# A helical minibinder against a bacterial ABM domain

A helix-borne tryptophan marked the binding site on the target, a bacterial ABM domain-containing protein. Nearby lay a proline-rich loop and a helical face mixing acidic and hydrophobic side chains.

Target sequence: MYTLVATIKLHPGHRDEFIKASRGDATGSIHHEPGCVRFDLLENPTDTNMFYLIEAYENEAAFDAHLNTPHFFRWRDTVTPWFVEPPQVVFMNSLFPTDPVWRHEKKALVKHIPI

Starting binder: NKYKKELLKIIEEEIRKDSKFGKDQIEELIKELKKIINGDDSDDNEDVAKIIKKILRKFAMIFPSSLFKKAEKILKKVESE

Predicted starting complex, target first:
Amino acid sequence: MYTLVATIKLHPGHRDEFIKASRGDATGSIHHEPGCVRFDLLENPTDTNMFYLIEAYENEAAFDAHLNTPHFFRWRDTVTPWFVEPPQVVFMNSLFPTDPVWRHEKKALVKHIPI
Amino acid sequence: NKYKKELLKIIEEEIRKDSKFGKDQIEELIKELKKIINGDDSDDNEDVAKIIKKILRKFAMIFPSSLFKKAEKILKKVESE
Repeated sequence: MYTLVATIKLHPGHRDEFIKASRGDATGSIHHEPGCVRFDLLENPTDTNMFYLIEAYENEAAFDAHLNTPHFFRWRDTVTPWFVEPPQVVFMNSLFPTDPVWRHEKKALVKHIPI
Repeated sequence: NKYKKELLKIIEEEIRKDSKFGKDQIEELIKELKKIINGDDSDDNEDVAKIIKKILRKFAMIFPSSLFKKAEKILKKVESE
């Protein structure tokens, strides 16, 4: 899988709004992008203005498709004014679990996450 | 390659207009983008298209919509030639 981790630092006072916006992007990606197999939103437990996105896609083209979605545009336009600094983004290739396992786990995400 | 020069010009113009980040952050961002654009000496349009895609992916979260659209236009030109 083509994977990324984004590290995002916000100005104080935007935590709840960031979580709401990022859940919208995550839900949209899982339900409307066949090529998105994972989209996790995490926070730093000791700095509630620090967030992490963990995302997984079938390939680079699937990530390019994500960057052209309405739910990504809404997220970007909503949250980028709150950034203290440019997010750090690291791209990786998944080594474990295997691709069929990633695809199997996505079925549960689609089933249990409401639209 | 003329598309590398066009991309650098657009990046410097559009990012320097952006008020989201401090001046030092903007200069560091431009320095990083120049390294990506100039880090491969290839002038082949297929390699230039790969560079533009890398930039769009890496910086999609922070590029102004105007910069993203202009970079996509350059990408389409490169891929058509």

All structures and outcomes were computed, not measured. Each mutant was built on the best binder so far, the incumbent, and compared with it. Edits always refer to the 81-residue binder.

## The proline-rich loop and the acidic helix

The first mutant was F21M+A60E. Binder Phe21 had rested against target Phe83, Val84, Glu85 and Pro86, and binder Ala60 against target Leu67 and Phe72. The edits sharply lowered predicted affinity. No reliable pose emerged. Removing a ring from the loop and placing a charge against hydrophobic residues were both plausible causes.

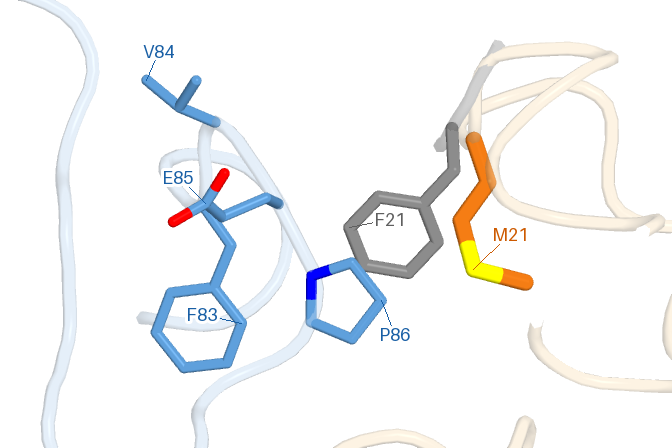
F21M laid onto the earlier pose beside target Phe83 to Pro86, with the old side chain gray, the new one orange and target residues blue. Dashes in these pictures mark polar contacts in a single prediction; some don't hold up in repeat predictions, and the text doesn't count them.

Q25K+R57N altered two polar contacts. Binder Gln25 had hydrogen-bonded to the backbone of target Val84, while binder Arg57 lay against target Glu60 and Phe63 and formed salt bridges with Glu60 and Asp64. This mutant was predicted to bind far less tightly than the incumbent. It could not be placed with confidence, perhaps because short, neutral asparagine cannot replace arginine's charge pairing.

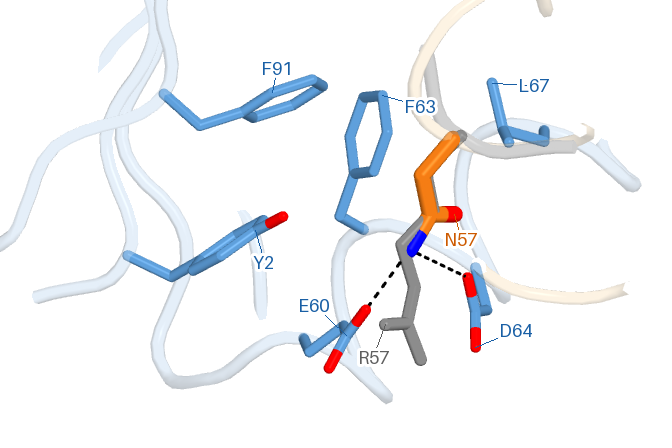
R57N near target Glu60, Phe63 and Asp64.

In I36M+S65A, binder Ile36 had made no steady target contact, and binder Ser65 had hydrogen-bonded to target Arg76. So edited, the binder was expected to hold the target more strongly, and it became the incumbent. Met36 stayed clear of the target, and Ala65 only grazed target Arg76 and Asp77. Binder Met61 and Ile62 lost their packing against target Pro87 and Phe83, respectively. The contacts did not explain the gain, although alanine may have stabilized its helix.

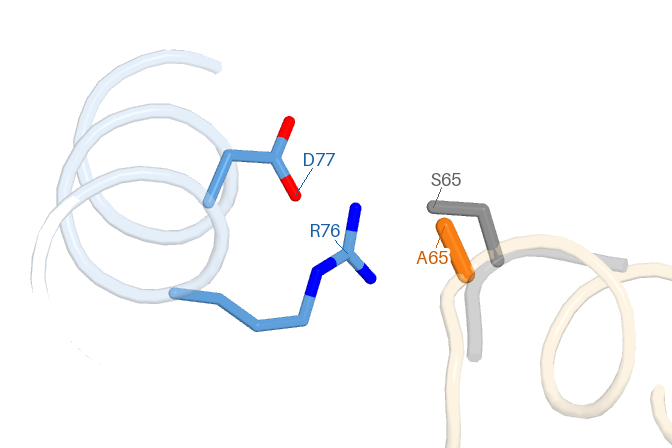
S65A beside target Arg76 and Asp77.

## The hydrophobic centre and its rim

F21H+A60G changed binder Phe21, now against target Phe83, Glu85 and Pro86, and binder Ala60, against target Leu67. What followed for predicted binding was severe impairment. The model found no convincing arrangement. Histidine is more polar than phenylalanine, and glycine both removes a methyl group and loosens a helix, so either could have been responsible.

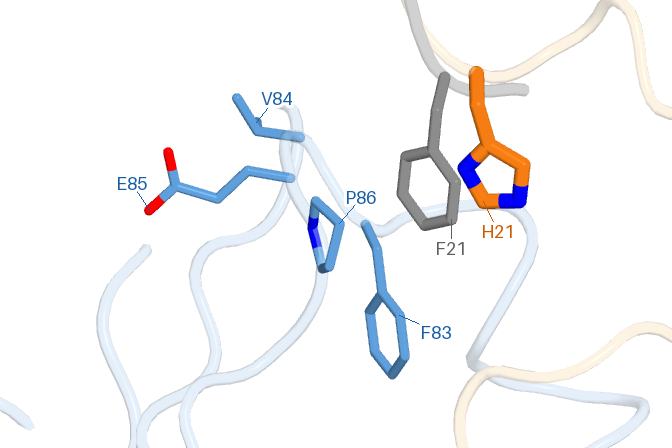
F21H laid onto the earlier pose, with target Phe83 to Pro86.

Next came M61A+E72Q. Binder Met61 had reached target Ala6 and Trp75, and binder Glu72 had hydrogen-bonded to target Asn68. The computed result was essentially no change, and the incumbent stayed. Ala61 still touched Trp75, and Gln72 kept the hydrogen bond. Binder Phe68 gained packing against target Phe73, while binder Gln25 lost it against target Glu85. Methionine's length seemed dispensable, unless the second edit had offset its loss.

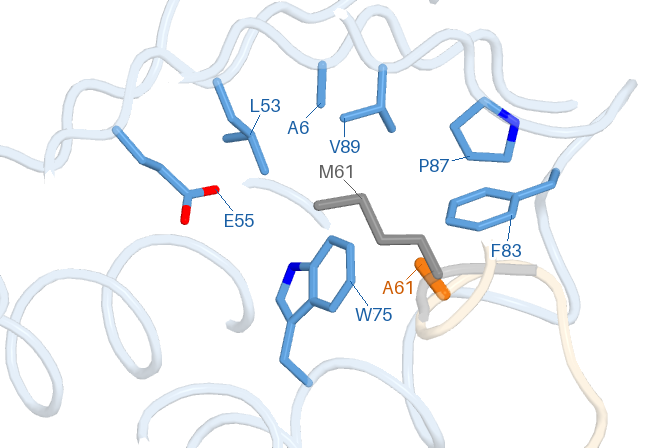
M61A among target residues including Ala6, Trp75 and Pro87.

K20N+F63Y replaced binder Lys20, which lay against target Thr80, and binder Phe63, which brushed target Arg76. Together the edits greatly reduced modelled affinity. Asn20 scarcely reached target Thr80 and Pro81, Tyr63 still only brushed Arg76, and binder Leu29 lost contact with target Pro86. These modest shifts hardly accounted for so large a fall.

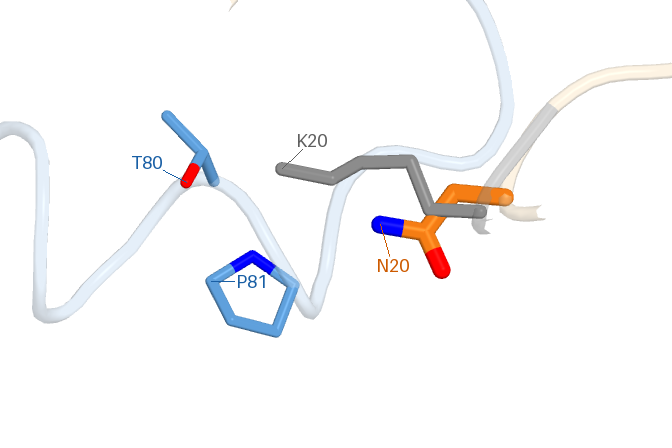
K20N beside target Thr80 and Pro81.

I62L+F68Y was chemically conservative. Binder Ile62 had sat on target Pro86 and Pro87, and binder Phe68 on target Leu67. The mutant was predicted to bind much less tightly than the incumbent. Both new side chains kept the same partners, leaving the cause unclear. Leucine's different branching or tyrosine's added hydroxyl may have fitted poorly.

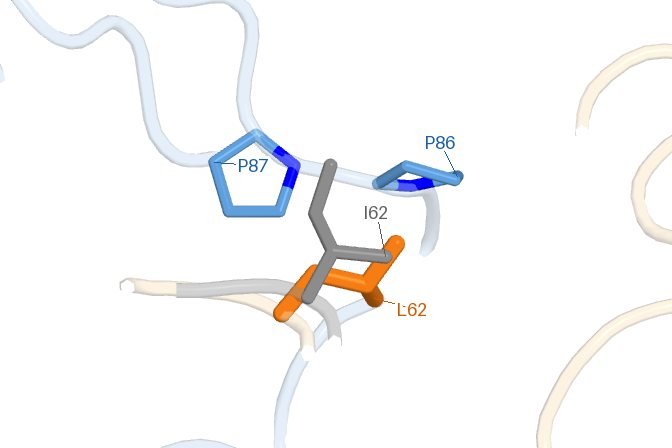
I62L against target Pro86 and Pro87.

## The outer surface and the acidic patch

E28Q+E81Q neutralized two binder glutamates, one in the second helix and one at the C-terminus, neither in steady contact with the target. With these edits the binder was expected to bind about as strongly, and the incumbent was retained. Neither glutamine engaged the target, suggesting that these charges mattered little to recognition.

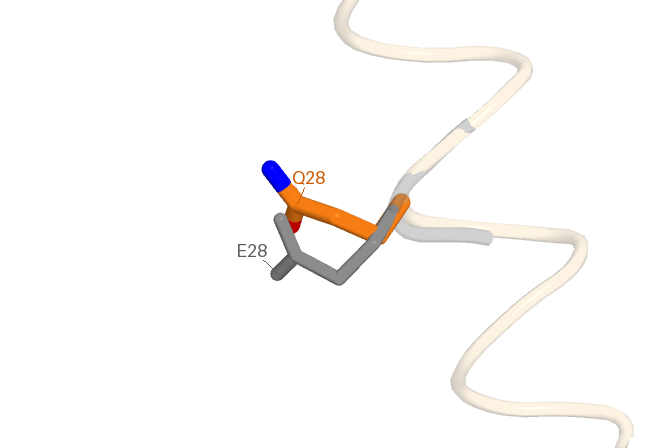
E28Q, with no target residue close enough to be drawn.

R57D+I62L returned to the interface. Binder Arg57 had bridged target Glu60 and Asp64 and packed against Glu60, Phe63 and Phe91, while binder Ile62 covered target Pro86 and Pro87. The predicted consequence was a large loss of binding. No dependable pose was obtained. An aspartate facing two carboxylates would probably be repelled, but I62L had already appeared in a poor mutant and could have contributed.

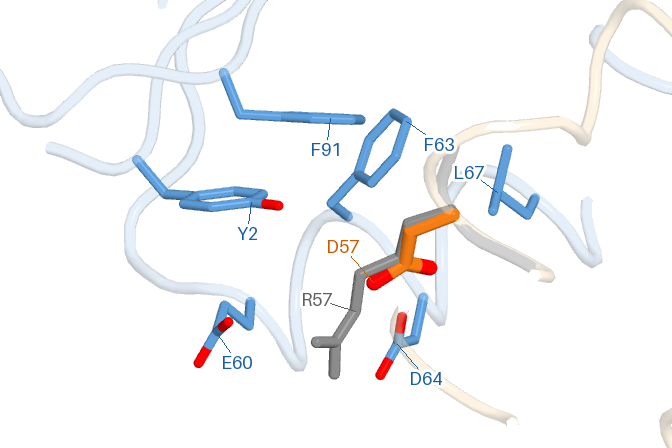
R57D laid onto the earlier pose, near target Glu60, Phe63 and Asp64.

R57Q+E72T replaced the same arginine, along with binder Glu72, the hydrogen-bond partner of target Asn68. In the model this was a regression from the incumbent, though a less drastic one. Gln57 hydrogen-bonded to target Tyr2, Glu60 and Asp64 and packed along the helix as far as Leu67, whereas Thr72 hardly reached Asn68. Neutral hydrogen bonds may have partly replaced the salt bridges, and threonine was probably too short for its partner.

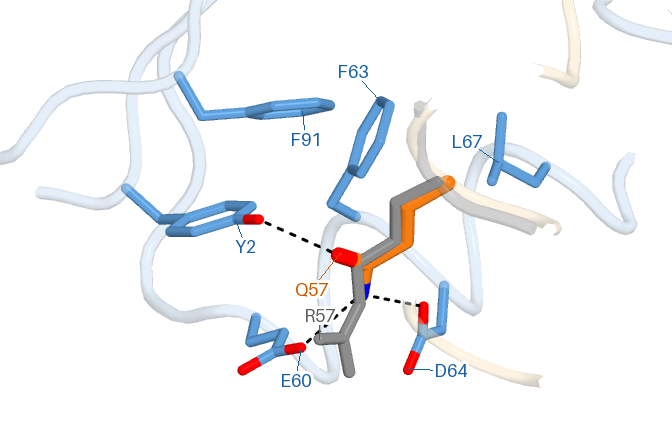
R57Q near target Tyr2, Glu60, Asp64 and Leu67.

## The two flanks of the site

K20N+E72Q combined edits previously seen apart, at binder Lys20, against target Thr80, and binder Glu72, bonded to target Asn68. The pair raised predicted affinity and was carried forward. Asn20 settled against target Pro81, and Gln72 preserved the hydrogen bond. Binder Met61 gained a backbone hydrogen bond to target Thr80 and packing against Pro87, and binder Ile62 regained target Phe83. Binder Gln25 and Leu29 lost packing against target Glu85 and Pro86, respectively.

The binder may have seated itself better against the loop. Since K20N was acceptable here, suspicion for the earlier K20N+F63Y result shifted toward the tyrosine.

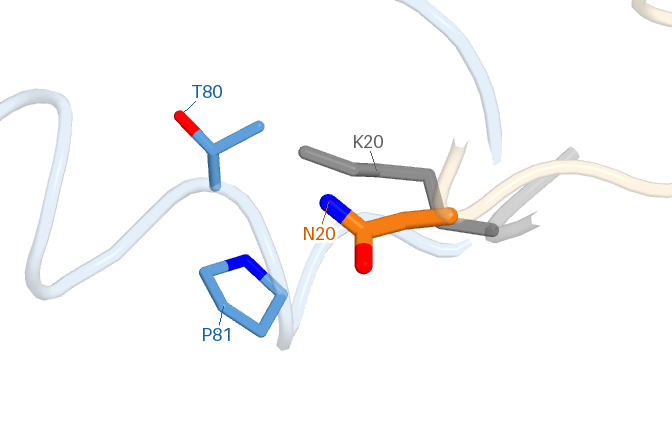
K20N with target Thr80 and Pro81.

R57F+I62V changed binder Arg57, paired with target Glu60 and Asp64, and binder Ile62, now spanning target Phe83, Pro86 and Pro87. The mutant was computed to bind far less tightly than the incumbent. Phe57 packed broadly, from target Tyr2 to Leu67 and Phe91, but could form no salt bridge, and Val62 retained only Pro86. Binder Asn20 and Ala60 lost target Pro81 and Phe72, respectively, and binder Met61 lost its bond to Thr80. Broader packing apparently could not make up for these losses.

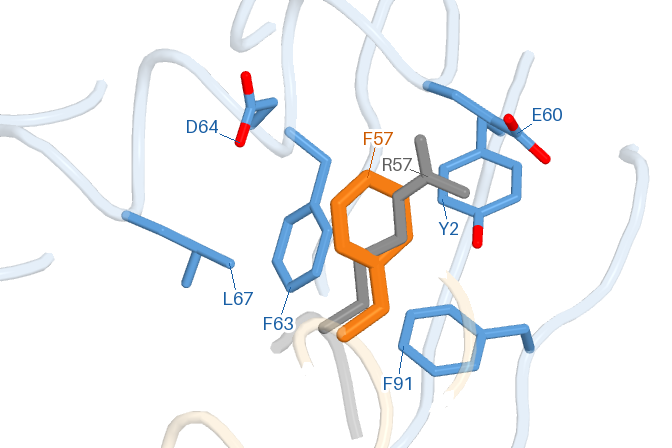
R57F among target Tyr2, Glu60, Phe63, Asp64, Leu67 and Phe91.

F21W+F63G enlarged binder Phe21, which lay along target Phe83 to Pro86, and removed the side chain of binder Phe63, which skimmed target Arg76. The edited binder was expected to bind much more weakly. Trp21 kept the loop contacts except Val84, and the binder backbone at positions 59, 60, 62 and 63 hydrogen-bonded to target Arg76. Binder Gln25 lost its bond to Val84, while Asn20 and Ala60 again lost their Pro81 and Phe72 contacts. The larger ring or the vacated space may have shifted the binder unfavorably.

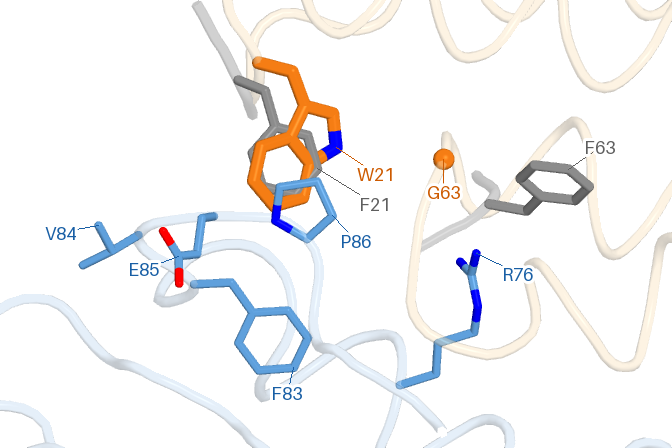
F21W+F63G with target Arg76 and Phe83 to Pro86.

## The binder's third helix

R57K+I62F kept a positive charge where binder Arg57 had met target Glu60 and Asp64, and put a ring where binder Ile62 had met target Phe83, Pro86 and Pro87. Predicted binding was strongly impaired. Lys57 preserved the salt bridges and Phe62 kept isoleucine's partners, but binder Ala60 lost target Phe72, and binder Met61 lost both Pro87 and its bond to Thr80. The ring may have displaced the helix, or lysine may have been a poor substitute for arginine's flat guanidinium group.

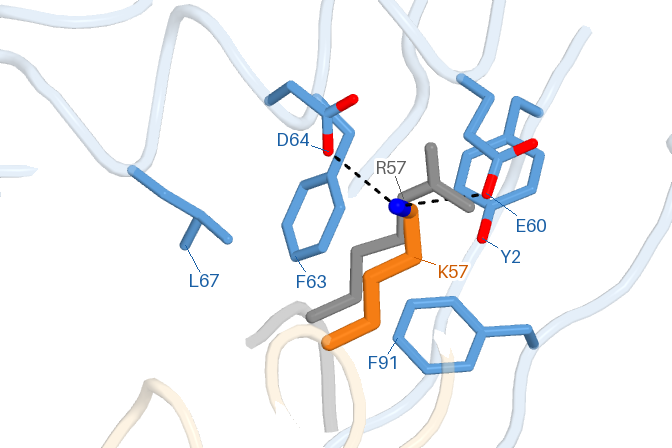
R57K near target Glu60, Phe63, Asp64 and Phe91.

A60V+Q72S altered binder Ala60, nestled against target Leu67 and Phe72, and binder Gln72, bonded to target Asn68. The prediction was a steep regression from the incumbent. No trustworthy complex was produced. Like glutamate and glycine before it, valine may have suited a snug, methyl-sized space badly, although serine could also have fallen short of Asn68.

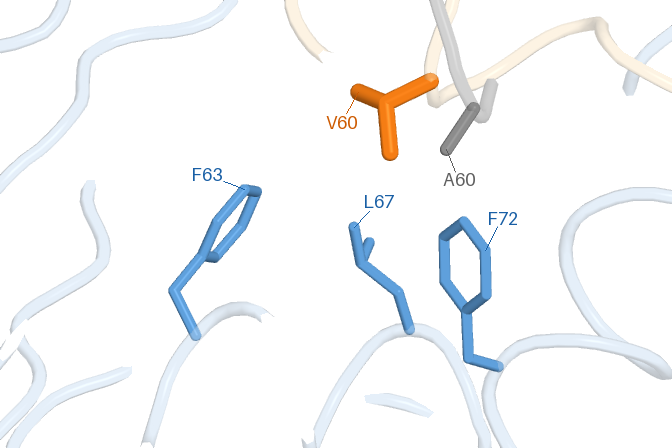
A60V beside target Phe63, Leu67 and Phe72.

R57V+I62G shortened both binder Arg57, the partner of target Glu60 and Asp64, and binder Ile62, on target Phe83, Pro86 and Pro87. These edits markedly lowered expected affinity. The binder's position became uncertain, plausibly because charge pairing and loop packing were removed together.

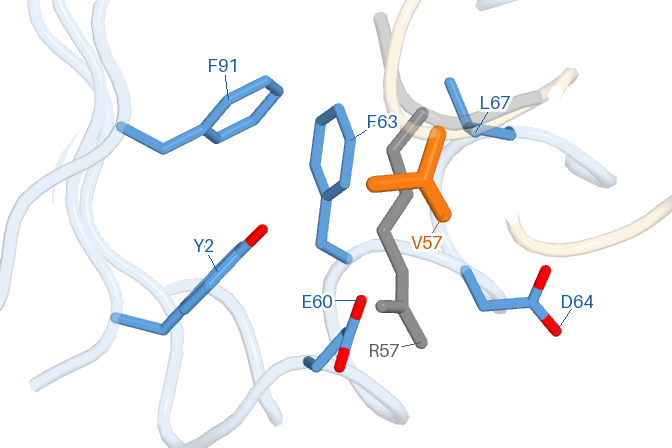
R57V near target Glu60, Phe63 and Asp64.

D18S+F59Y+I62T changed binder Asp18 and Phe59, neither steadily touching the target, and binder Ile62, with the same loop contacts as before. This mutant was predicted to bind more tightly and replaced the incumbent. Ser18 and Tyr59 made no steady contact, and Thr62 touched only target Pro86. Binder Asn20 lost target Pro81, and binder Met61 lost Pro87 and its bond to Thr80. The contacts offered no explanation, and no single edit could be credited.

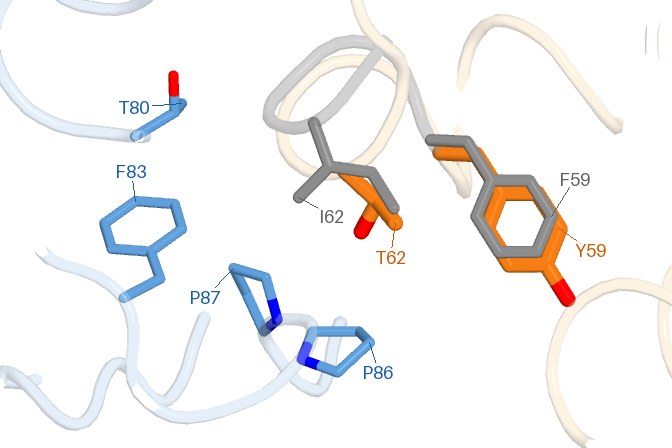
I62T and F59Y with target Thr80, Phe83, Pro86 and Pro87.

## What the target wants from a binder

The best design carried D18S, K20N, I36M, F59Y, I62T, S65A and E72Q. It had a confidently modelled interface and was predicted to bind far better than the start.

Final binder: NKYKKELLKIIEEEIRKSSNFGKDQIEELIKELKKMINGDDSDDNEDVAKIIKKILRKYAMTFPASLFKKAQKILKKVESE

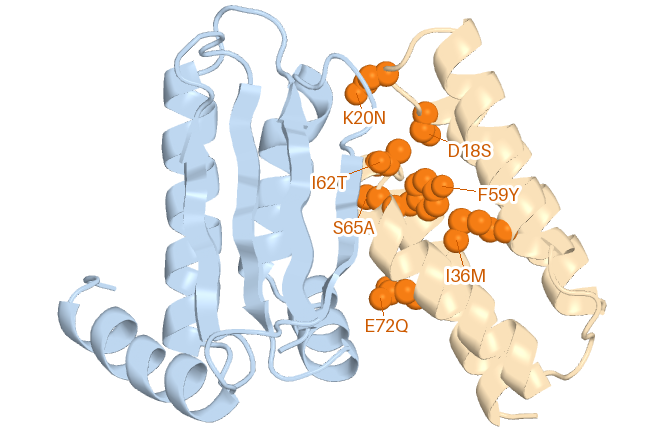
The final complex, with the target pale blue, the binder pale orange and side chains differing from the start as orange spheres.

Because edits always came in groups, preferences at single positions remained inferences. The predictions favored arginine at binder position 57, pairing with target Glu60 and Asp64 while packing against Phe63 and Phe91. They favored phenylalanine at 21 along the target's Phe83 to Pro86 loop, glutamine at 25 for the Val84 backbone, and alanine at 60 against Leu67 and Phe72. Binder Phe68 also covered target Leu67, and position 72 seemed to need a polar side chain long enough to reach target Asn68, such as glutamine.

Binder position 61 accepted methionine or alanine against target Trp75. Position 62 accepted isoleucine or threonine against target Pro86, whereas leucine, valine, phenylalanine and glycine appeared only in poorer mutants. The predictions argued against replacing binder Phe21, Arg57 or Ala60, and against disturbing binder Phe63 despite its slight target contact. Extra contacts alone were no assurance of stronger predicted binding.